A binder for this site on a bacterial DUF4280 domain-containing protein had to deal with two kinds of chemistry at once. Short stretches of strand offered greasy leucine, valine and isoleucine side chains, while the adjoining loops were rich in glycine and proline, so much of their polar character lay in the backbone. With little charge to pair with, the problem was how to cover nonpolar surface without leaving backbone groups short of hydrogen bonds.

The target sequence: MGSFILQFGCTILCPHGGVTNVVTTNSRVRVSGSFALLATDTYTITGCPFTTPAGSHPCVTIQWQNEAKRVKVSGNPVLLQTSIGLCKAADGVVQGTALITGVQTRVRGM

The starting nanobody: EVQLVESGGGLVEAGGSLRLSCVASGLTSNTLMLAWFRQVPGQEREFVSHIILIFGVTYYADSVKGRFTISRDNAKNAMYLQMNELKPDDTAVYYCAARGFDSTGNGGYKAYNFWGQGTQVTVSS

In silico complex, binder last:
Amino acid sequence: MGSFILQFGCTILCPHGGVTNVVTTNSRVRVSGSFALLATDTYTITGCPFTTPAGSHPCVTIQWQNEAKRVKVSGNPVLLQTSIGLCKAADGVVQGTALITGVQTRVRGM
Amino acid sequence: EVQLVESGGGLVEAGGSLRLSCVASGLTSNTLMLAWFRQVPGQEREFVSHIILIFGVTYYADSVKGRFTISRDNAKNAMYLQMNELKPDDTAVYYCAARGFDSTGNGGYKAYNFWGQGTQVTVSS
């Protein structure tokens, strides 16, 4: 049981095709040769083309839910393939959930 | 280099249908998504629909949702836009566009690196 741990280098997109860049503070714990991603890392989305009737309204950040309950690095939960990434515009509006691929398939967590 | 060629435009009466095709060549593993845009003279290119290639996830502008359908064929070299219940407001030049994972542009059409020549769609009342 459990879900695969997300690692640095996996692909994370908003539903509109914005690409996520991750700045991680985790320099200690690796999964499958890459650092595990933490719920508290910085997730910035670029290239989102989303618009509303008021104009351009791109996704810019991700707020995570359903992060690991048991596996943590320095008190910060790791992210799992089953974690839910809420993609937010600059004004905080949630505009969909993250699409995740390229996740390593050797190490699971809860 | 990604090359995109649109076809299928024409004149159609309101309420009618057209199917646009985009033949895409030179696609690589860096190609993230394909999209349809449209443009009326004097205005910026307007987003119509996109498909994210690795997920097959589609998205539509509110103005066309329920009337237009984006799809790809099994050969992965062509993208289509089925346009039903056409309105005079749909009159525009329609463009096929592509962007890669390495694109840094934000905000609508600026996120796209590669463009076709466009095909005219005219909807008469």
């Amino acid at each position: 049981m459990g879900s695969f741990i997300l690692q640095f280098g996996c692909t994370i997109l908003c539903p509109h095709g914005g690409v996520t860049n991750v700045v991680t503070t985790n320099s200690r714990v690796r999964v499958s040769g890459s650092f595990a991603l933490l719920a508290t890392d910085t997730y910035t989305i670029t290239g989102c083309p989303f618009t509303t009737p008021a104009g351009s309204h791109p996704c810019v950040t991700i707020q995570w839910q359903n992060e690991a309950k048991r596996v943590k690095v320095s008190g910060n939960p790791v992210l799992l393939q089953t974690s839910i990434g809420l993609c937010k515009a600059a004004d905080g509006v949630v505009q969909g959930t993250a699409l995740i691929t390229g996740v390593q398939t050797r190490v699971r967590g809860m | 280099e990604v090359q995109l060629v649109e076809s299928g435009g024409g004149l159609v009466e309101a309420g009618g249908s057209l199917r646009l095709s985009c033949v895409a060549s030179g696609l690589t593993s860096n190609t993230l998504m394909l999209a349809w845009f449209r443009q009326v003279p004097g205005q910026e290119r307007e987003f119509v629909s996109h498909i994210i290639l690795i997920f097959g996830v589609t998205y539509y502008a509110d103005s066309v949702k329920g009337r237009f359908t984006i799809s790809r064929d099994n050969a992965k070299n062509a993208m289509y836009l089925q346009m039903n219940e056409l309105k005079p407001d749909d009159t525009a030049v329609y463009y096929c566009a592509a962007r890669g994972f390495d694109s840094t542009g934000n905000g609508g059409y600026k996120a796209y690196n590669f463009w076709g020549q466009g095909t005219q769609v005219t909807v008469s009342s």

Residues are numbered sequentially along each chain, not by an antibody scheme. All structures and outcomes here were computed, and none was measured in an experiment. Each mutant was made from the best design so far, called the parent, and compared with it.

At the start, the binder's CDR2 laid F55 across target L13, L99, I100 and T101, with V57 also against L99. Binder H50 and Y59 met target H16, and Y59 reached target F50. Binder I52 and CDR1's M33 rested on target G17, and binder L32 on target L13. From CDR3, R99 hydrogen-bonded to the target backbone at G17 and G47, and N106 did so at G47.

With F55N/A111N/Y112I, predicted affinity was greatly diminished relative to the starting design. Binder F55 had covered the target's hydrophobic patch around L13 and L99, whereas A111 and Y112 in CDR3 had only grazed target G47 and P49. The mutant could not be placed reliably on the target. Trading the ring for a small amide was the likeliest cause, though the three swaps were not separated.

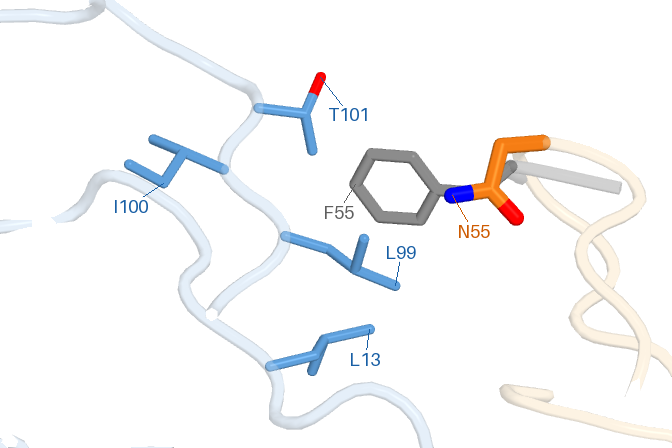
F55N laid onto the parent's pose, with the old side chain gray, the new one orange, and target L13, L99, I100 and T101 blue. These views use one predicted model apiece and draw its polar contacts as dashes; the description keeps to bonds found in a majority of the models.

The binder was next altered by L32N/V57T/G105K, and its modelled grip tightened greatly. In CDR1, L32 had leaned on target L13, while N32 hydrogen-bonded to the backbone of target G17. T57 kept only a light touch on target L99, and K105 in CDR3 skimmed target G47 as the glycine had. Elsewhere, binder F101 settled onto target L13, R99 lost its bond to G17 and its packing on G47, and N106 lost its bond to G47. Plausibly the work was now better divided, with an amide serving the backbone and a ring covering the leucine, but no single swap could claim the credit. This mutant became the parent.

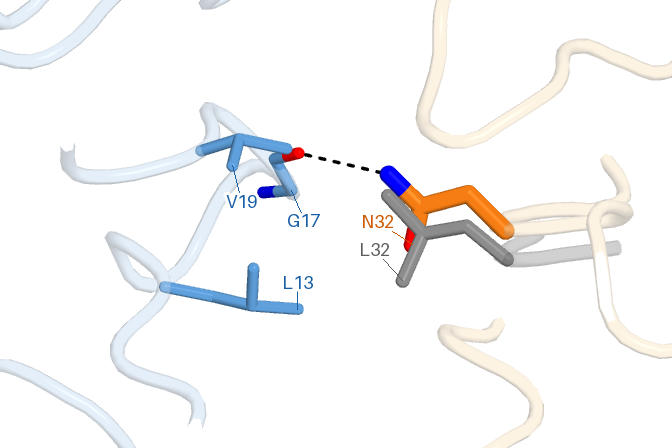
L32N beside target L13, G17 and V19.

Y59N/F101I/A111L on the binder sent predicted binding far down from the parent's. Binder Y59 had lain against target H16 and F50, F101 against L13, and A111, in this parent, against P49. No dependable binding mode emerged. Removing two aromatic rings could have uncovered nonpolar surface, and the larger leucine could have crowded the proline.

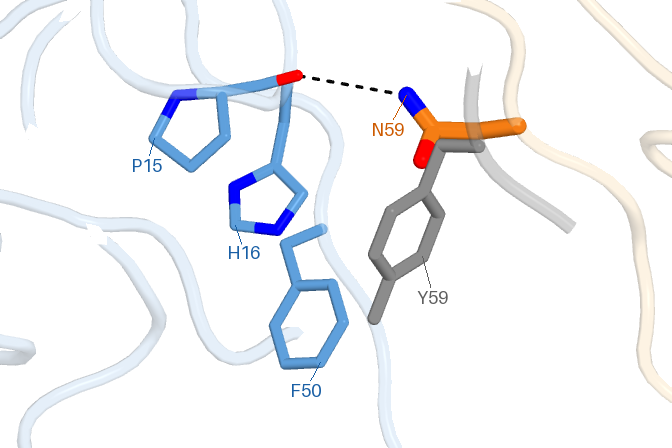
Y59N with target P15, H16 and F50.

The F101L mutant showed a large predicted loss of affinity. The CDR3 phenylalanine had covered target L13, and with leucine there the complex had no well-defined arrangement. Since leucine is also hydrophobic, this lone swap suggested that greasiness was not enough, and that the reach or flat face of the ring mattered.

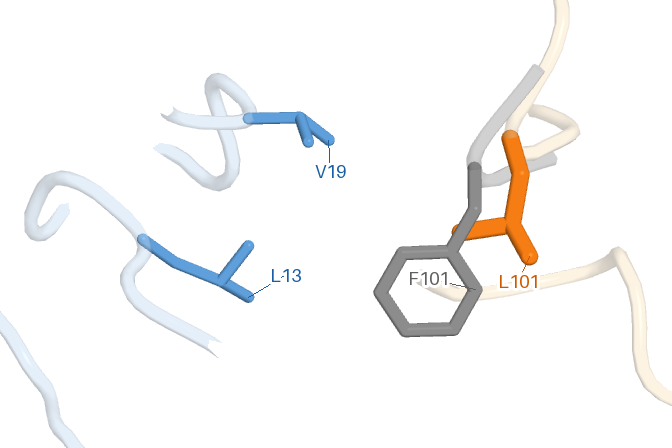
F101L laid onto the parent's pose, near target L13 and V19.

For I52V/F55S/G108S, the computed change in binding was a steep decrease. In the parent, I52 sat on target G17, F55 spanned the hydrophobic patch, and G108 in CDR3 shared a backbone-to-backbone hydrogen bond with target P49. The mutant's contacts were too uncertain to read. It had shrunk two nonpolar side chains and added a side chain where the backbones met, any of which might have hurt.

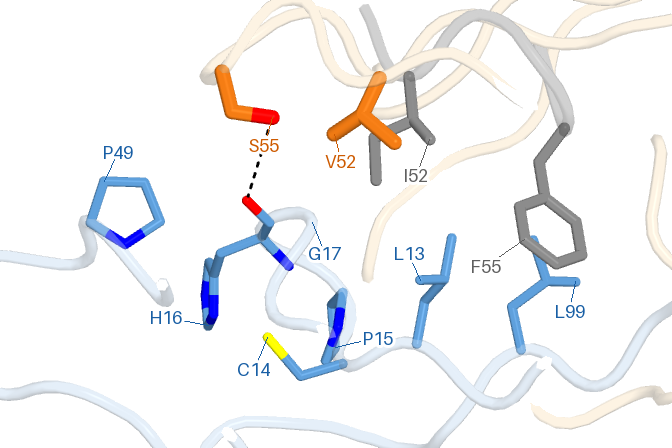
I52V and F55S with target L13, H16, G17, P49 and L99.

Once Y59D/F101P was in the sequence, expected affinity was much lower. The binder lost the tyrosine that lay on target H16 and F50 and the phenylalanine that lay on L13, and no trustworthy pose remained. Aspartate is costly to bury and proline restricts a loop's shape, so either swap could have been responsible.

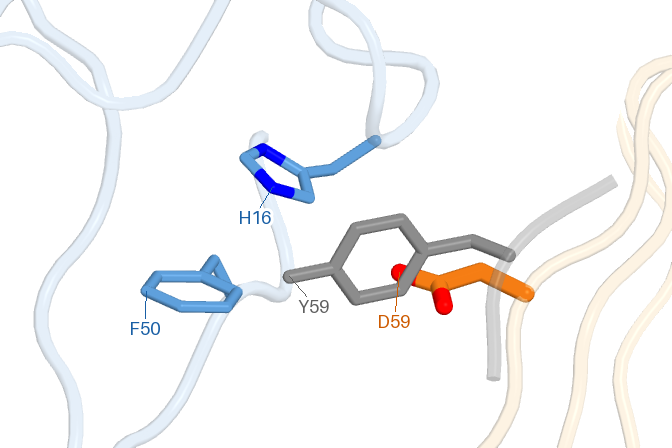
Y59D beside target H16 and F50.

With N113D, predicted affinity improved over the parent. Neither the asparagine nor the aspartate at this CDR3 position made lasting contact with the target, so the contacts did not explain the gain. An effect of the new charge on the loop's own conformation was one possibility. The swap was carried forward.

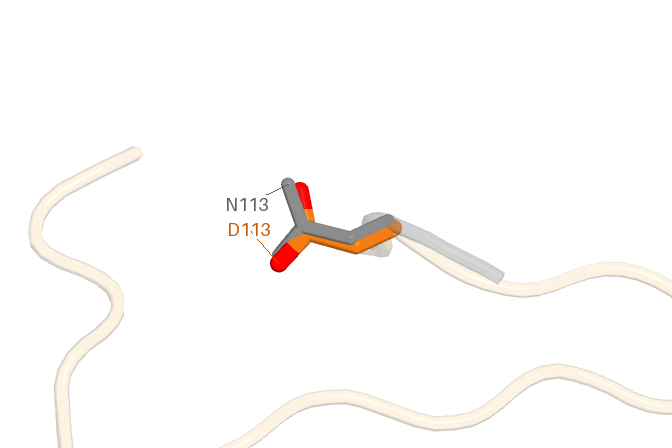
N113D, with no target residue near enough to be drawn.

Altering the binder by N32P/I52L loosened its modelled grip severely. N32 had bonded to the backbone of target G17, and I52 had pressed on the same residue. The mutant found no convincing position on the target. Proline has no amide side chain to make that bond, and leucine branches differently from isoleucine, so the fit around G17 may have suffered from both CDR1 and CDR2.

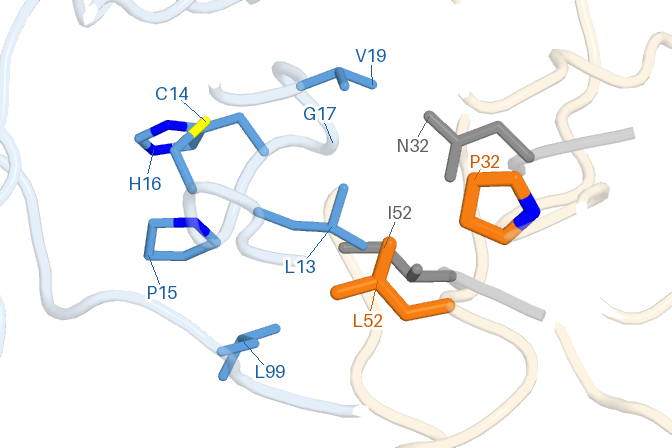
N32P and I52L around target L13, H16, G17, V19 and L99.

H50N/S103N on the binder brought predicted binding sharply down, and the pose shifted. H50 had packed against target H16 and bonded to the backbone of P15, whereas N50 bonded to the backbone of H16. In CDR3, S103 had only brushed target G47, but N103 lay against V19 and N21 and formed hydrogen bonds with T20 and T46. Binder F47 gained contact with target P49, and binder R99 with V19.

Against those gains, binder M33 left target H16, and the hydrogen bonds from binder R99 to target G47 and from binder G108 to target P49 disappeared. The new contacts apparently did not make up for the original hold on the two target loops.

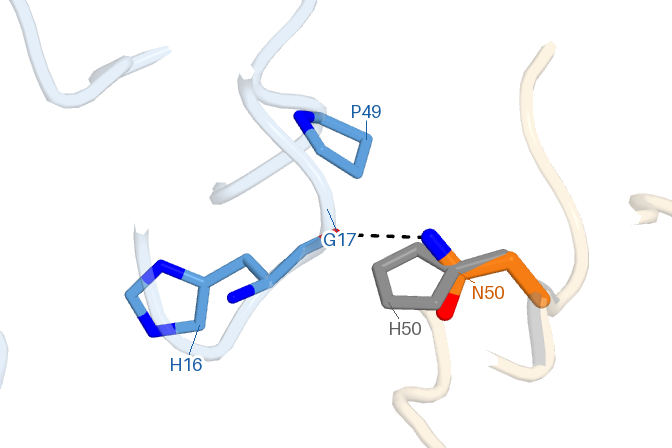
H50N, with the parent laid onto the new pose, near target H16, G17 and P49.

The D102T/N106V mutant gave a predicted gain in affinity. Both swaps lay in CDR3, where position 102 had no persistent target contact before or after. N106 had rested on target P58, and V106 touched both P58 and G47. A compact nonpolar side chain seemed well suited to that proline and glycine surface, although a contribution from D102T could not be excluded. Both swaps joined the parent.

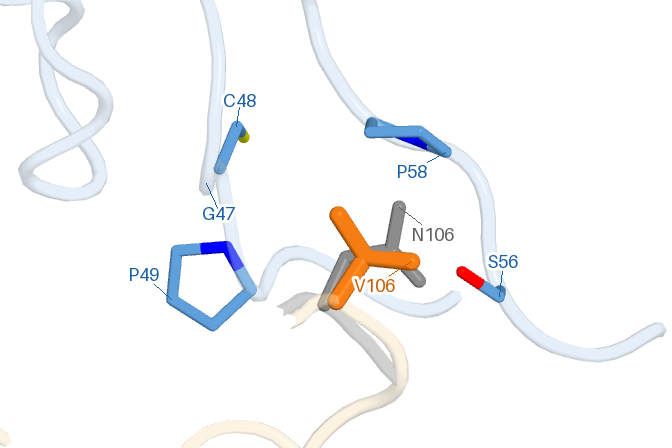
N106V with target G47, C48, P49, S56 and P58.

For G108Q, the computed change in binding was a large decrease. The glycine's backbone had bonded to that of target P49, and the glutamine mutant had no reliable pose. Glutamine has the same backbone groups, so the trouble probably lay in fitting a side chain into a close approach, or in losing a conformation that glycine adopts easily.

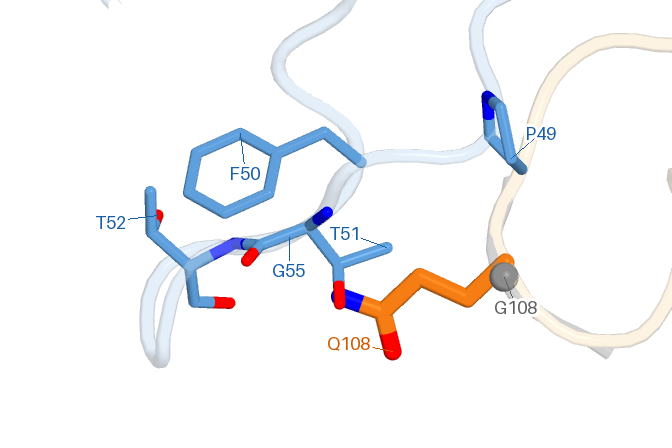
G108Q laid onto the parent's pose, beside target P49, F50, T51, T52 and G55.

Once N32R/Y59L/F101Y was in place, expected affinity was far lower. R32 kept the hydrogen bond to target G17 and added contact with V19, and Y101 still covered target L13. L59, however, scarcely reached target H16, where the tyrosine had engaged both H16 and F50. That was the most visible loss, but the arginine's charge or the new hydroxyl at 101 might also have carried a cost.

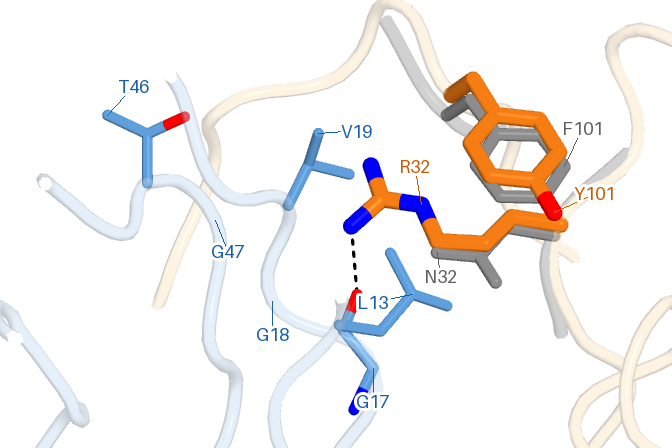
N32R and F101Y with target L13, G17, V19, T46 and G47.

With G108V, predicted affinity was heavily diminished versus the parent. Where glycine had paired its backbone with target P49, valine left the binder without a clear placement. A nonpolar side chain thus fared as poorly as polar glutamine, supporting the inference that this position needed glycine's small size or flexibility.

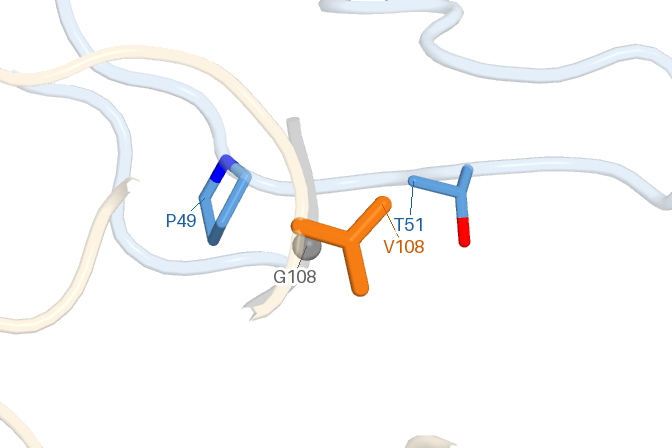
G108V laid onto the parent's pose, next to target P49 and T51.

When the binder was altered by I52S, its modelled grip slackened greatly. The CDR2 isoleucine had lain on target G17, and the serine mutant could not be positioned with any certainty. Because glycine has no side chain, a partner must supply the bulk to pack against it, and serine was probably too short and too polar.

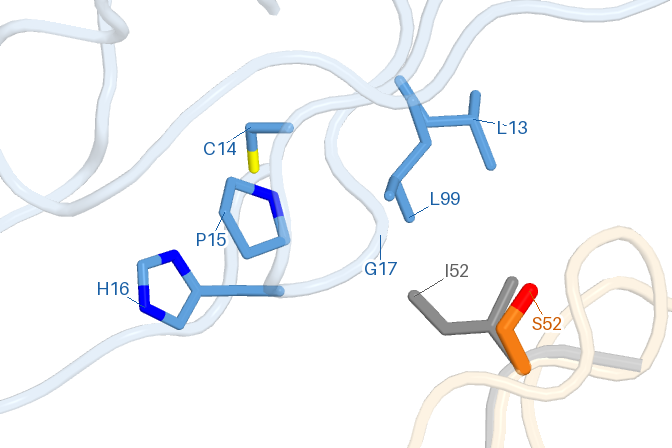
I52S laid onto the parent's pose, with target L13 through G17 and L99.

F101W/A111I on the binder took predicted binding a long way down. F101 had fitted against target L13 and A111 against target P49, and enlarging both left no credible pose. Either might have overfilled its space, though the pair could not show which.

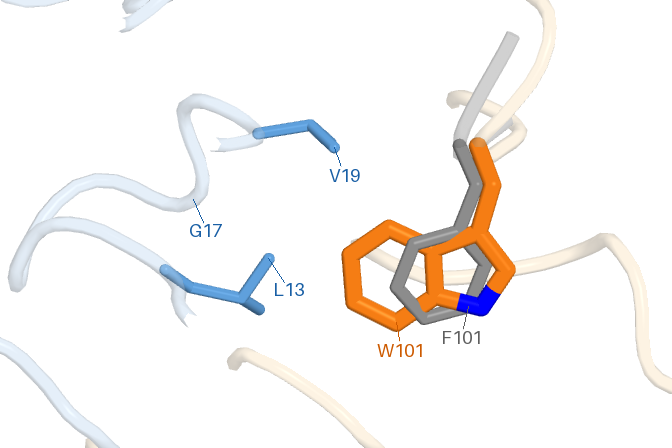
F101W laid onto the parent's pose, near target L13, G17 and V19.

The F55M/T104P mutant came with a large predicted loss of affinity. F55 had covered target L13, L99, I100 and T101, while T104 in CDR3 had rested on target T46. The mutant's binding geometry was unresolved. Flexible methionine may have been a poor substitute for a rigid ring, or proline may have bent CDR3 away from its contacts.

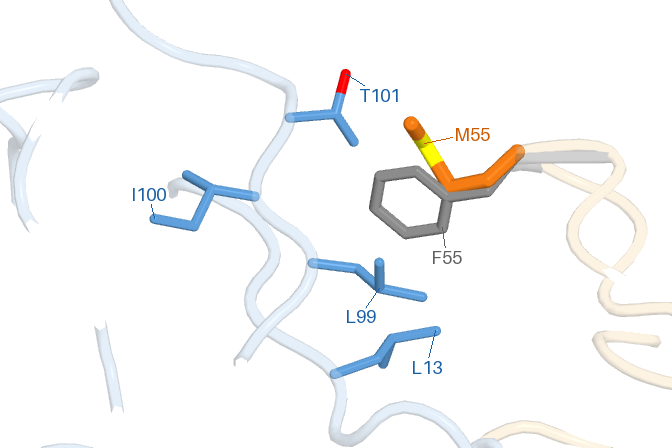
F55M laid onto the parent's pose, against target L13, L99, I100 and T101.

The best design overall carried L32N/V57T/D102T/G105K/N106V/N113D. It was predicted to bind far better than the starting nanobody, with a confidently modelled interface.

Its sequence: EVQLVESGGGLVEAGGSLRLSCVASGLTSNTNMLAWFRQVPGQEREFVSHIILIFGTTYYADSVKGRFTISRDNAKNAMYLQMNELKPDDTAVYYCAARGFTSTKVGGYKAYDFWGQGTQVTVSS

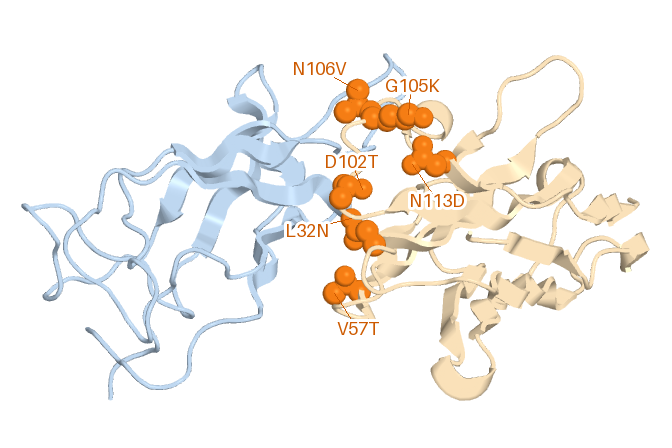
The whole final complex, with the target pale blue, the binder pale orange and the side chains that differ from the start as orange spheres.

The predictions favored a binder that brought aromatic rings to this target's side chains: F55 over the patch of L13, L99, I100 and T101, F101 on L13, and Y59 on H16 and F50. Of these, only F101 was swapped alone, and even leucine did not replace it. Around target H16 and G17, they favored nonpolar bulk at binder I52, alongside M33 and H50. Smaller side chains completed the surface, with binder T57 on target L99, T104 on T46, V106 on G47 and P58, and A111 on P49.

For the target's exposed backbone, the favored design supplied hydrogen bonds from binder N32 to G17, from R99 to G47, and from a glycine at 108 to P49. Aspartate was preferred to asparagine at binder position 113 without any steady contact to account for it. The changes to avoid, as far as the predictions went, were adding a side chain at 108, making 52 small and polar, giving up the aromatic rings, and collecting new contacts at the expense of the backbone bonds to target G47 and P49.